User: The target is a DODA-type extradiol aromatic ring-opening family dioxygenase from Gammaproteobacteria.

Target sequence: MKHSPNILFISHGGGPMTLLGDEGHKEMVNCLQDIATKIIKPSAIIVVSAHWEETLPTITSGDKPSLIYDYYGFPQESYEIEYPCVGDPQLAEQIYNLLESAGIDANLNEQRGFDHGLFVPLKIMYPNADIPCVQLSLVNSLDPD

Starting binder: MLRVLRQIAKLLEEDPDRSYLFIIHFGRKNKPRARKFFKKLKNNFRQPYVIEDDGTLSIYVKK

The predicted pose of the binder on its target:
Amino acid sequence: MKHSPNILFISHGGGPMTLLGDEGHKEMVNCLQDIATKIIKPSAIIVVSAHWEETLPTITSGDKPSLIYDYYGFPQESYEIEYPCVGDPQLAEQIYNLLESAGIDANLNEQRGFDHGLFVPLKIMYPNADIPCVQLSLVNSLDPD
Amino acid sequence: MLRVLRQIAKLLEEDPDRSYLFIIHFGRKNKPRARKFFKKLKNNFRQPYVIEDDGTLSIYVKK
């Protein structure tokens, strides 16, 4: 049962409020839950978040990344959100090697945790935090190529 | 960035033992970048799921 990878593009803000039961985010919560029921549960998840930019594509390679509460001005419970999913160092290295062999300089980062661009949608889609994840930085060049 | 994502997608398609989900998440303040990337995404990938800034879900099928 081999298919092209499932790709989910989210153009929706609101930080941690989607996890706190905010009425203005109910449609996003429902959409994420619906998608999670429609796709085969992935064996690993790769997240690109606009909240992490580097000059080179950089991949988290730690075993148990911490969370980064990269927001401010929200209720205290938003800084207590837990999503203890593990990283995937083997996948991170595979991505790194692929990019390098394709002539794209890249970095691995064992110390960088997961920001809310990762843990907010995933806590909705896969609340058990049982799927290994890596986060990949955006490249802060505006050139898409 | 698109070149990076295309290389990663090739890796993911060639792995017969694992299934993957690739999430690309732009916030509200990144609308111009999100629109630029989204236009290229729908032309280069099969059936991306897209959650718009008003919360609606779209599925684009490459012809």
């Amino acid at each position: 049962m081999k298919h092209s990878p499932n790709i989910l593009f989210i153009s929706h803000g609101g930080g941690p409020m989607t996890l706190l039961g905010d009425e203005g985010h109910k449609e996003m919560v429902n959409c994420l839950q619906d998608i999670a029921t429609k796709i085969i549960k992935p064996s690993a998840i790769i997240v690109v978040s606009a909240h992490w930019e580097e000059t080179l594509p950089t991949i988290t390679s730690g075993d148990k990344p911490s969370l980064i509460y990269d927001y401010y001005g929200f209720p205290q419970e938003s800084y207590e959100i837990e999503y203890p999913c593990v990283g995937d160092p083997q996948l991170a290295e595979q991505i790194y090697n692929l990019l390098e062999s394709a002539g794209i300089d890249a970095n691995l980062n064992e110390q960088r945790g997961f920001d809310h661009g990762l843990f907010v949608p995933l806590k909705i889609m896969y609340p058990n935090a049982d799927i290994p994840c890596v986060q990949l930085s955006l490249v802060n060049s505006l050139d898409p190529d | 960035m698109l070149r990076v994502l295309r290389q990663i997608a090739k890796l993911l398609e060639e792995d017969p033992d694992r299934s993957y989900l690739f999430i690309i998440h732009f916030g509200r303040k990144n609308k111009p970048r999100a629109r630029k990337f989204f236009k290229k995404l729908k032309n280069n990938f099969r059936q991306p799921y897209v959650i718009e800034d008003d919360g609606t879900l779209s599925i684009y099928v490459k012809k």

All structures and binding changes here are computed predictions, not experimental observations.

What do L21M and F22Y do to the starting binder?

Expert: They make it a poorer predicted binder, so the start remains the baseline. Binder Met21 trades side-chain contact with target Asn6 for Tyr126, and binder Tyr22 loses target Val48. Both keep their backbone hydrogen bonds, suggesting a problem of side-chain fit, though neither substitution can be singled out.

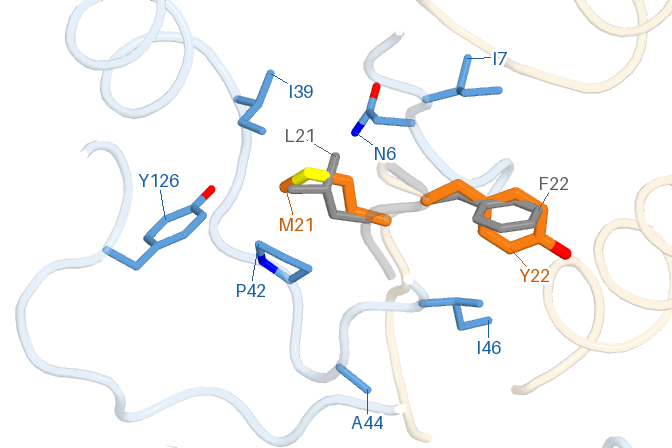
L21M and F22Y near target Ile7, Ile46 and Tyr126, with old side chains gray, new ones orange and target residues blue. Throughout, dashed lines are the polar contacts of just the one model drawn; the description keeps to bonds found in a majority of the models.

User: What about S19P with G55H?

Expert: This design is a poorer predicted binder. In a binder loop, Pro19 meets target Ile40 and Pro42 but gives up serine's backbone bond to Ala44. Position 55, in the binder's third strand, only grazes the target as either glycine or histidine.

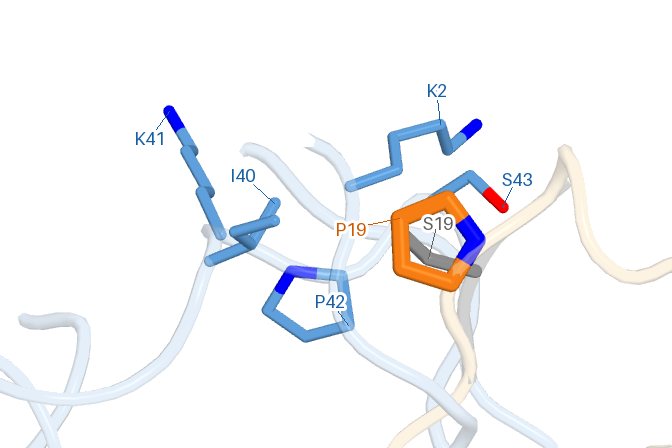
S19P beside target Ile40, Pro42 and Ser43.

User: And S19P alone?

Expert: It is a comparable predicted binder, and the baseline stays. The proline makes the same exchange of hydrogen bonding for nonpolar contact. That points to G55H as the liability in the previous pair, although its sparse contacts do not explain why.

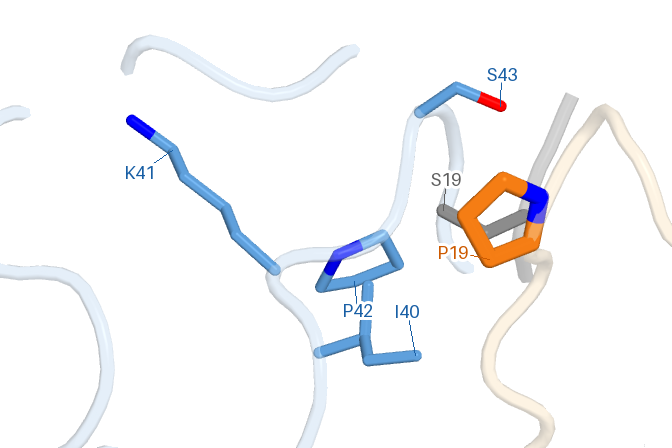
S19P with target Ile40 through Ser43.

User: How do A34E and E52K fare?

Expert: The pair gives a poorer predicted binder. Both positions, in the binder's second helix and second strand, make only glancing contact before and after. Elsewhere, binder His25 loses a hydrogen bond to target His12 and contact with Pro121, so the cost may be indirect.

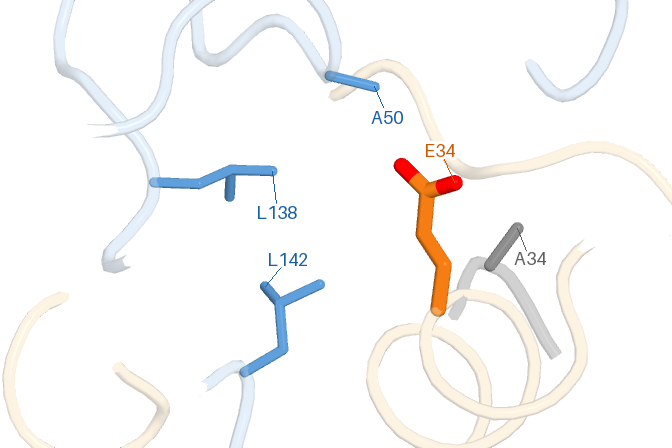
A34E near target Ala50, Leu138 and Leu142, with the old binder overlaid on the new pose.

User: What happens with I23Y?

Expert: The design is an equivalent predicted binder and is not kept. In the binder's first strand, Tyr23 still lies against target Leu8, Ile10 and Val47. It leaves target Ile45 and Leu122 but reaches Pro121 and hydrogen-bonds to the Gly117 backbone. The site apparently accommodates a ring without rewarding it.

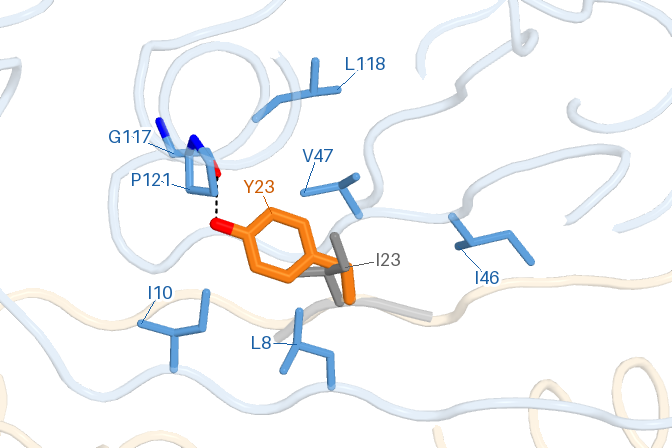
I23Y among target Leu8, Ile10, Val47, Gly117 and Pro121.

User: And S19I with N30G?

Expert: As a predicted binder, it is about level with the baseline, which stands. The pose shifts, and binder Ile19 rests on target Ala44 and Ile46, with its backbone bonded to Asn6. Binder Gly30, lacking a side chain, loses target Ala50. Gains and losses may cancel.

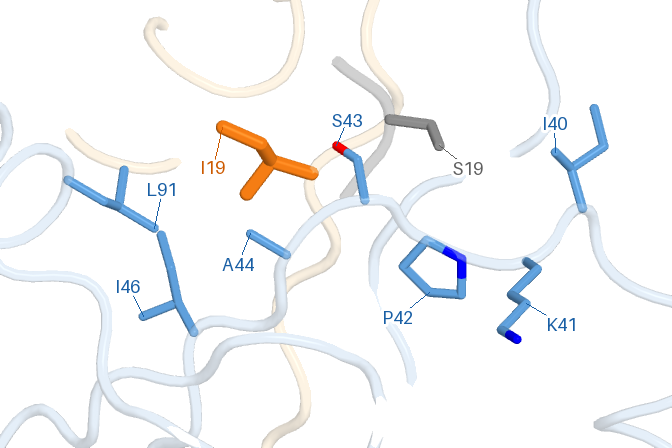
S19I near target Ser43, Ala44 and Ile46.

User: What do Q7F and Y49W do?

Expert: They yield a similar predicted binder and are not adopted. In the binder's first helix, Phe7 exchanges target Leu99 for Ile104. Binder Trp49 keeps tyrosine's strand pairing and its contacts with target Ile35 and Ile39, adding Leu8. Extra aromatic bulk seems to buy little here.

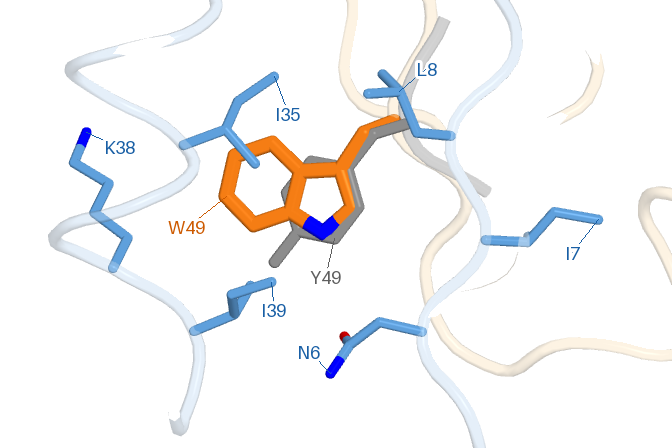
Y49W beside target Leu8, Ile35 and Ile39.

User: How about R3T and L5I?

Expert: This is neither a better nor a poorer predicted binder, so the baseline holds. Binder Arg3 touches target Ile104 and bonds to the Ala102 backbone, whereas the threonine makes a backbone bond with target Asp145, perhaps compensating. Binder position 5 has little contact either way.

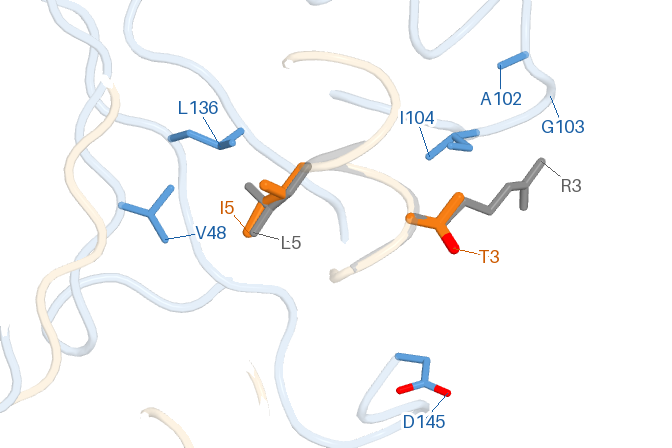
R3T and L5I with target Val48, Ala102, Ile104 and Asp145.

User: What about S19P with P48V?

Expert: The design is a better predicted binder and becomes the baseline. In the binder's second strand, Val48 settles against target Ile7, which the old proline only brushes. Binder Pro19 keeps backbone bonding to target Ser43. Since S19P alone is neutral, P48V probably supplies the gain: valine favors strands and offers a branched hydrophobic surface.

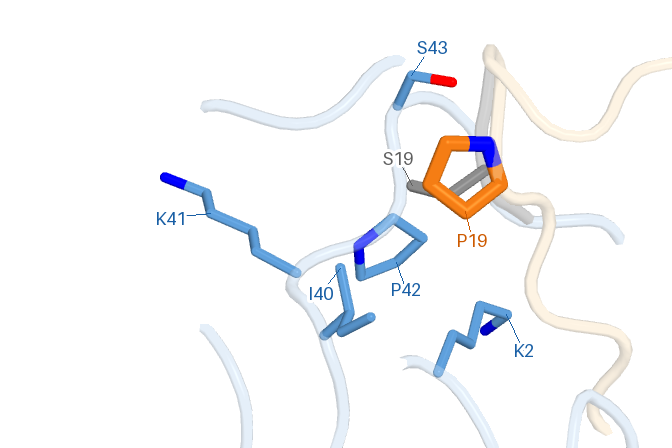
S19P alongside target Lys41, Pro42 and Ser43.

User: On that baseline, what do H25Q and R33V do?

Expert: A poorer predicted binder results. Binder Gln25 finds other neighbors, including target Ser49, but loses histidine's contacts with Ile10 and Pro121 and its bond to the Gly117 backbone. Binder Val33, being uncharged, cannot keep arginine's salt bridge to target Glu53. Either loss could matter.

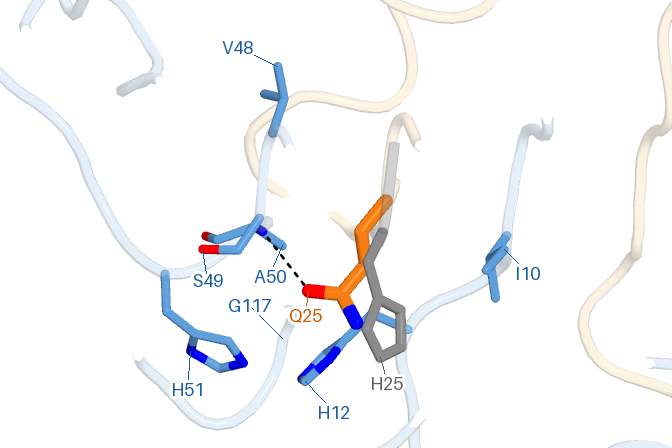
H25Q among target Ile10, His12, Ala50 and Gly117.

User: And I51H?

Expert: It is a far poorer predicted binder. Binder Ile51 nestles among target Leu8, Ile10, Met28, Cys31, Leu32 and Ile35 while its backbone pairs with Phe9 and Ser11. Histidine retains only a faint touch on target Cys31. A polar ring probably suits this hydrophobic pocket badly, and the local strand pairing goes too.

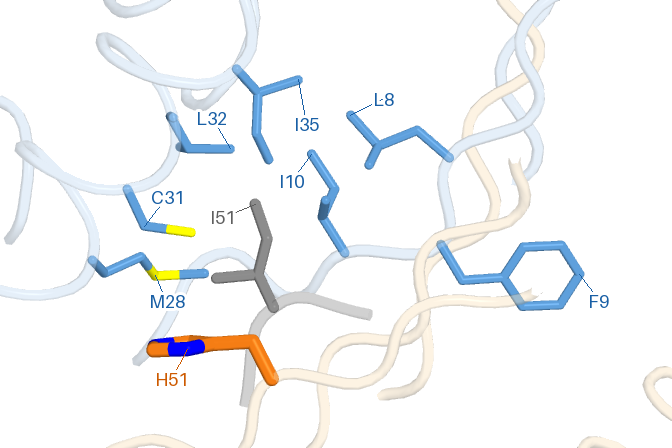
I51H with target Leu8, Ile10, Met28, Cys31 and Ile35.

User: What comes of F22L with F26Y?

Expert: Together they give a better predicted binder, and both carry forward. Binder Leu22 keeps target Ile7 and Ile46 while releasing Val48. Binder Tyr26 stays on target Phe9 but exchanges Ala50 and Leu138 for Ile10 and Ser11. Backbone pairing survives, and binder Leu12 and Glu13 now reach target Asn6. The fit along this target strand may improve, but neither substitution is isolated.

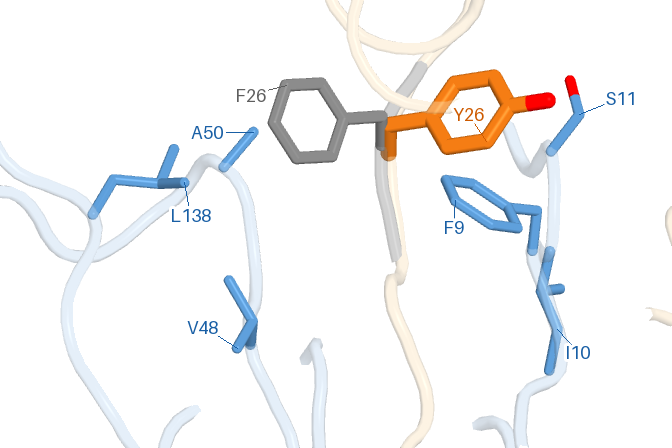
F26Y near target Phe9, Ile10, Ser11 and Leu138.

User: How do Q7R and I23P fare?

Expert: That design is a much poorer predicted binder. Binder Pro23 loses the backbone bond to target Ile46 and contact with Leu8 and Ile10, while binder Arg7 loses target Leu99. Proline lacks the amide hydrogen used in strand pairing, making it the likelier cause, though arginine may contribute.

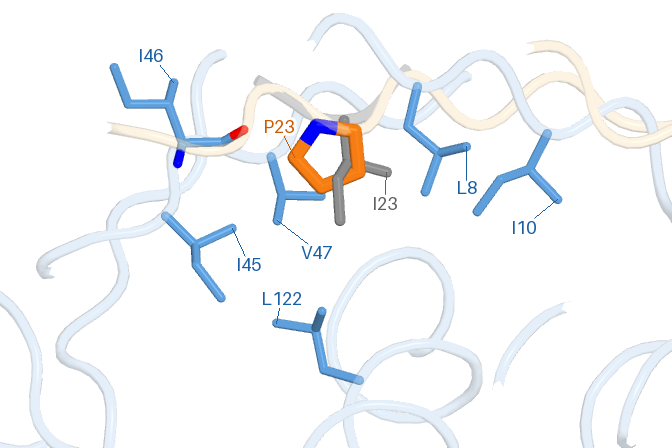
I23P among target Leu8, Ile10, Ile45, Ile46 and Val47.

User: What about E13D?

Expert: This is a better predicted binder and the new baseline. Binder Asp13 hydrogen-bonds to target Asn6 just as glutamate does, and the backbone of binder Gln47 gains a bond to the same residue. The shorter, less flexible side chain may steady this polar junction, although its own contacts do not explain the gain.

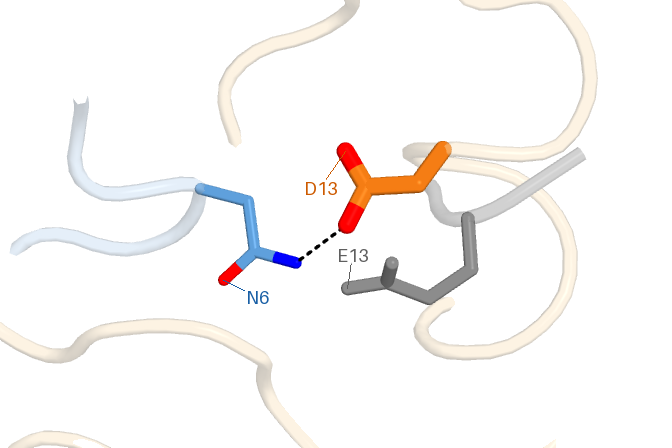
E13D beside target Asn6.

User: And Y49M with I51V?

Expert: They produce a poorer predicted binder. Both binder residues keep their backbone pairing but lose target Leu8, and the valine also trades target Ile35 for Leu32. These smaller side chains plausibly fill the hydrophobic patch less completely.

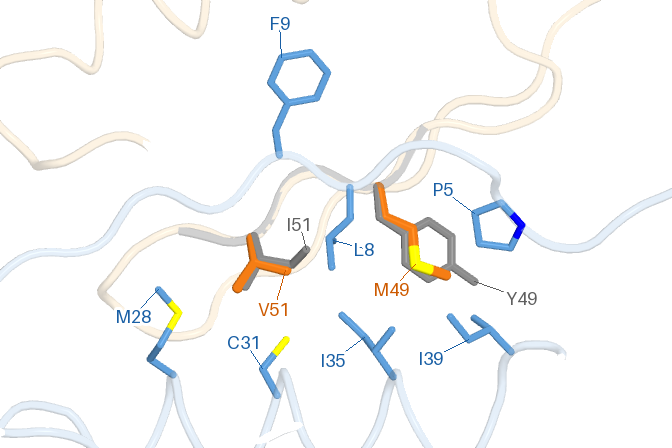
I51V and Y49M near target Leu8, Met28, Ile35 and Ile39.

User: What happens with H25D and Y49M?

Expert: The result is a poorer predicted binder than the baseline. Binder Asp25 hydrogen-bonds to target His12 but loses Ile10, Pro121 and the bond to Gly117. Binder Met49 loses target Ile35. A short, charged group may suit the partly nonpolar site poorly, but the methionine could share the blame.

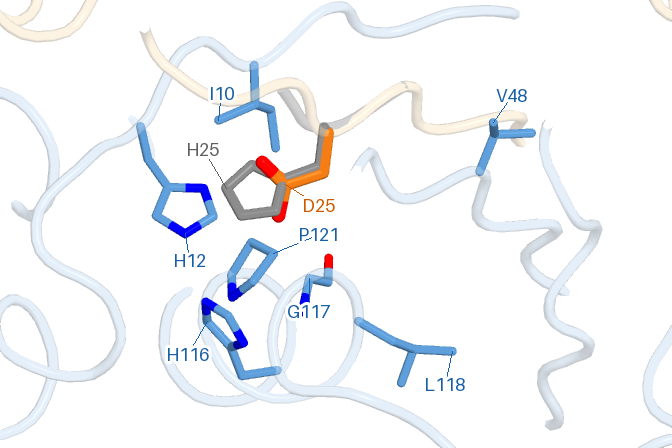
H25D among target Ile10, His12, Gly117 and Pro121.

User: Which design is best overall?

Expert: The one carrying E13D, S19P, F22L, F26Y and P48V, a far better predicted binder than the start.

Its sequence: MLRVLRQIAKLLDEDPDRPYLLIIHYGRKNKPRARKFFKKLKNNFRQVYVIEDDGTLSIYVKK

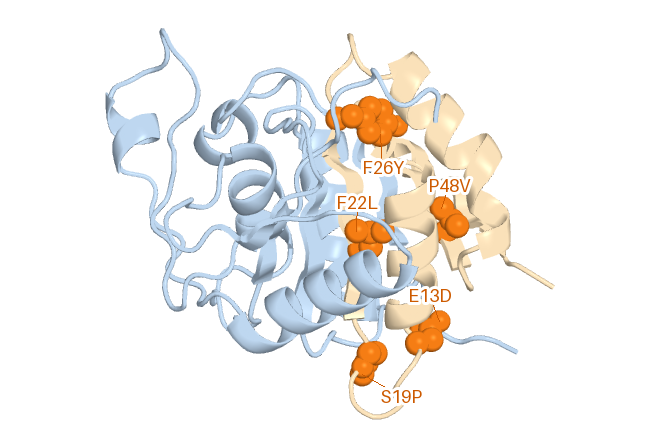
The whole final complex, target pale blue and binder pale orange, with side chains that differ from the start as orange spheres.

User: What does this target want from a binder?

Expert: The predictions favor strand pairing backed by hydrophobic side chains. Binder residues 21 to 26 pair with target stretches Asn6 to His12 and Ala44 to Ala50, while binder Tyr49 and Ile51 pair with target Ile7, Phe9 and Ser11. The binder's first helix covers target Ile95, Leu98 and Leu99.

On the binder, the models favor isoleucine at 51, valine at 48, an aromatic at 49, isoleucine or tyrosine at 23, and Leu22 together with Tyr26. The favored polar residues are Asp13 and probably His25, whose replacements only appear alongside other substitutions. Position 19 is tolerant.

The predictions argue most directly against a polar ring at binder position 51. Paired substitutions also caution against proline at 23, shrinking 49 and 51 together, and giving up histidine's contacts at 25.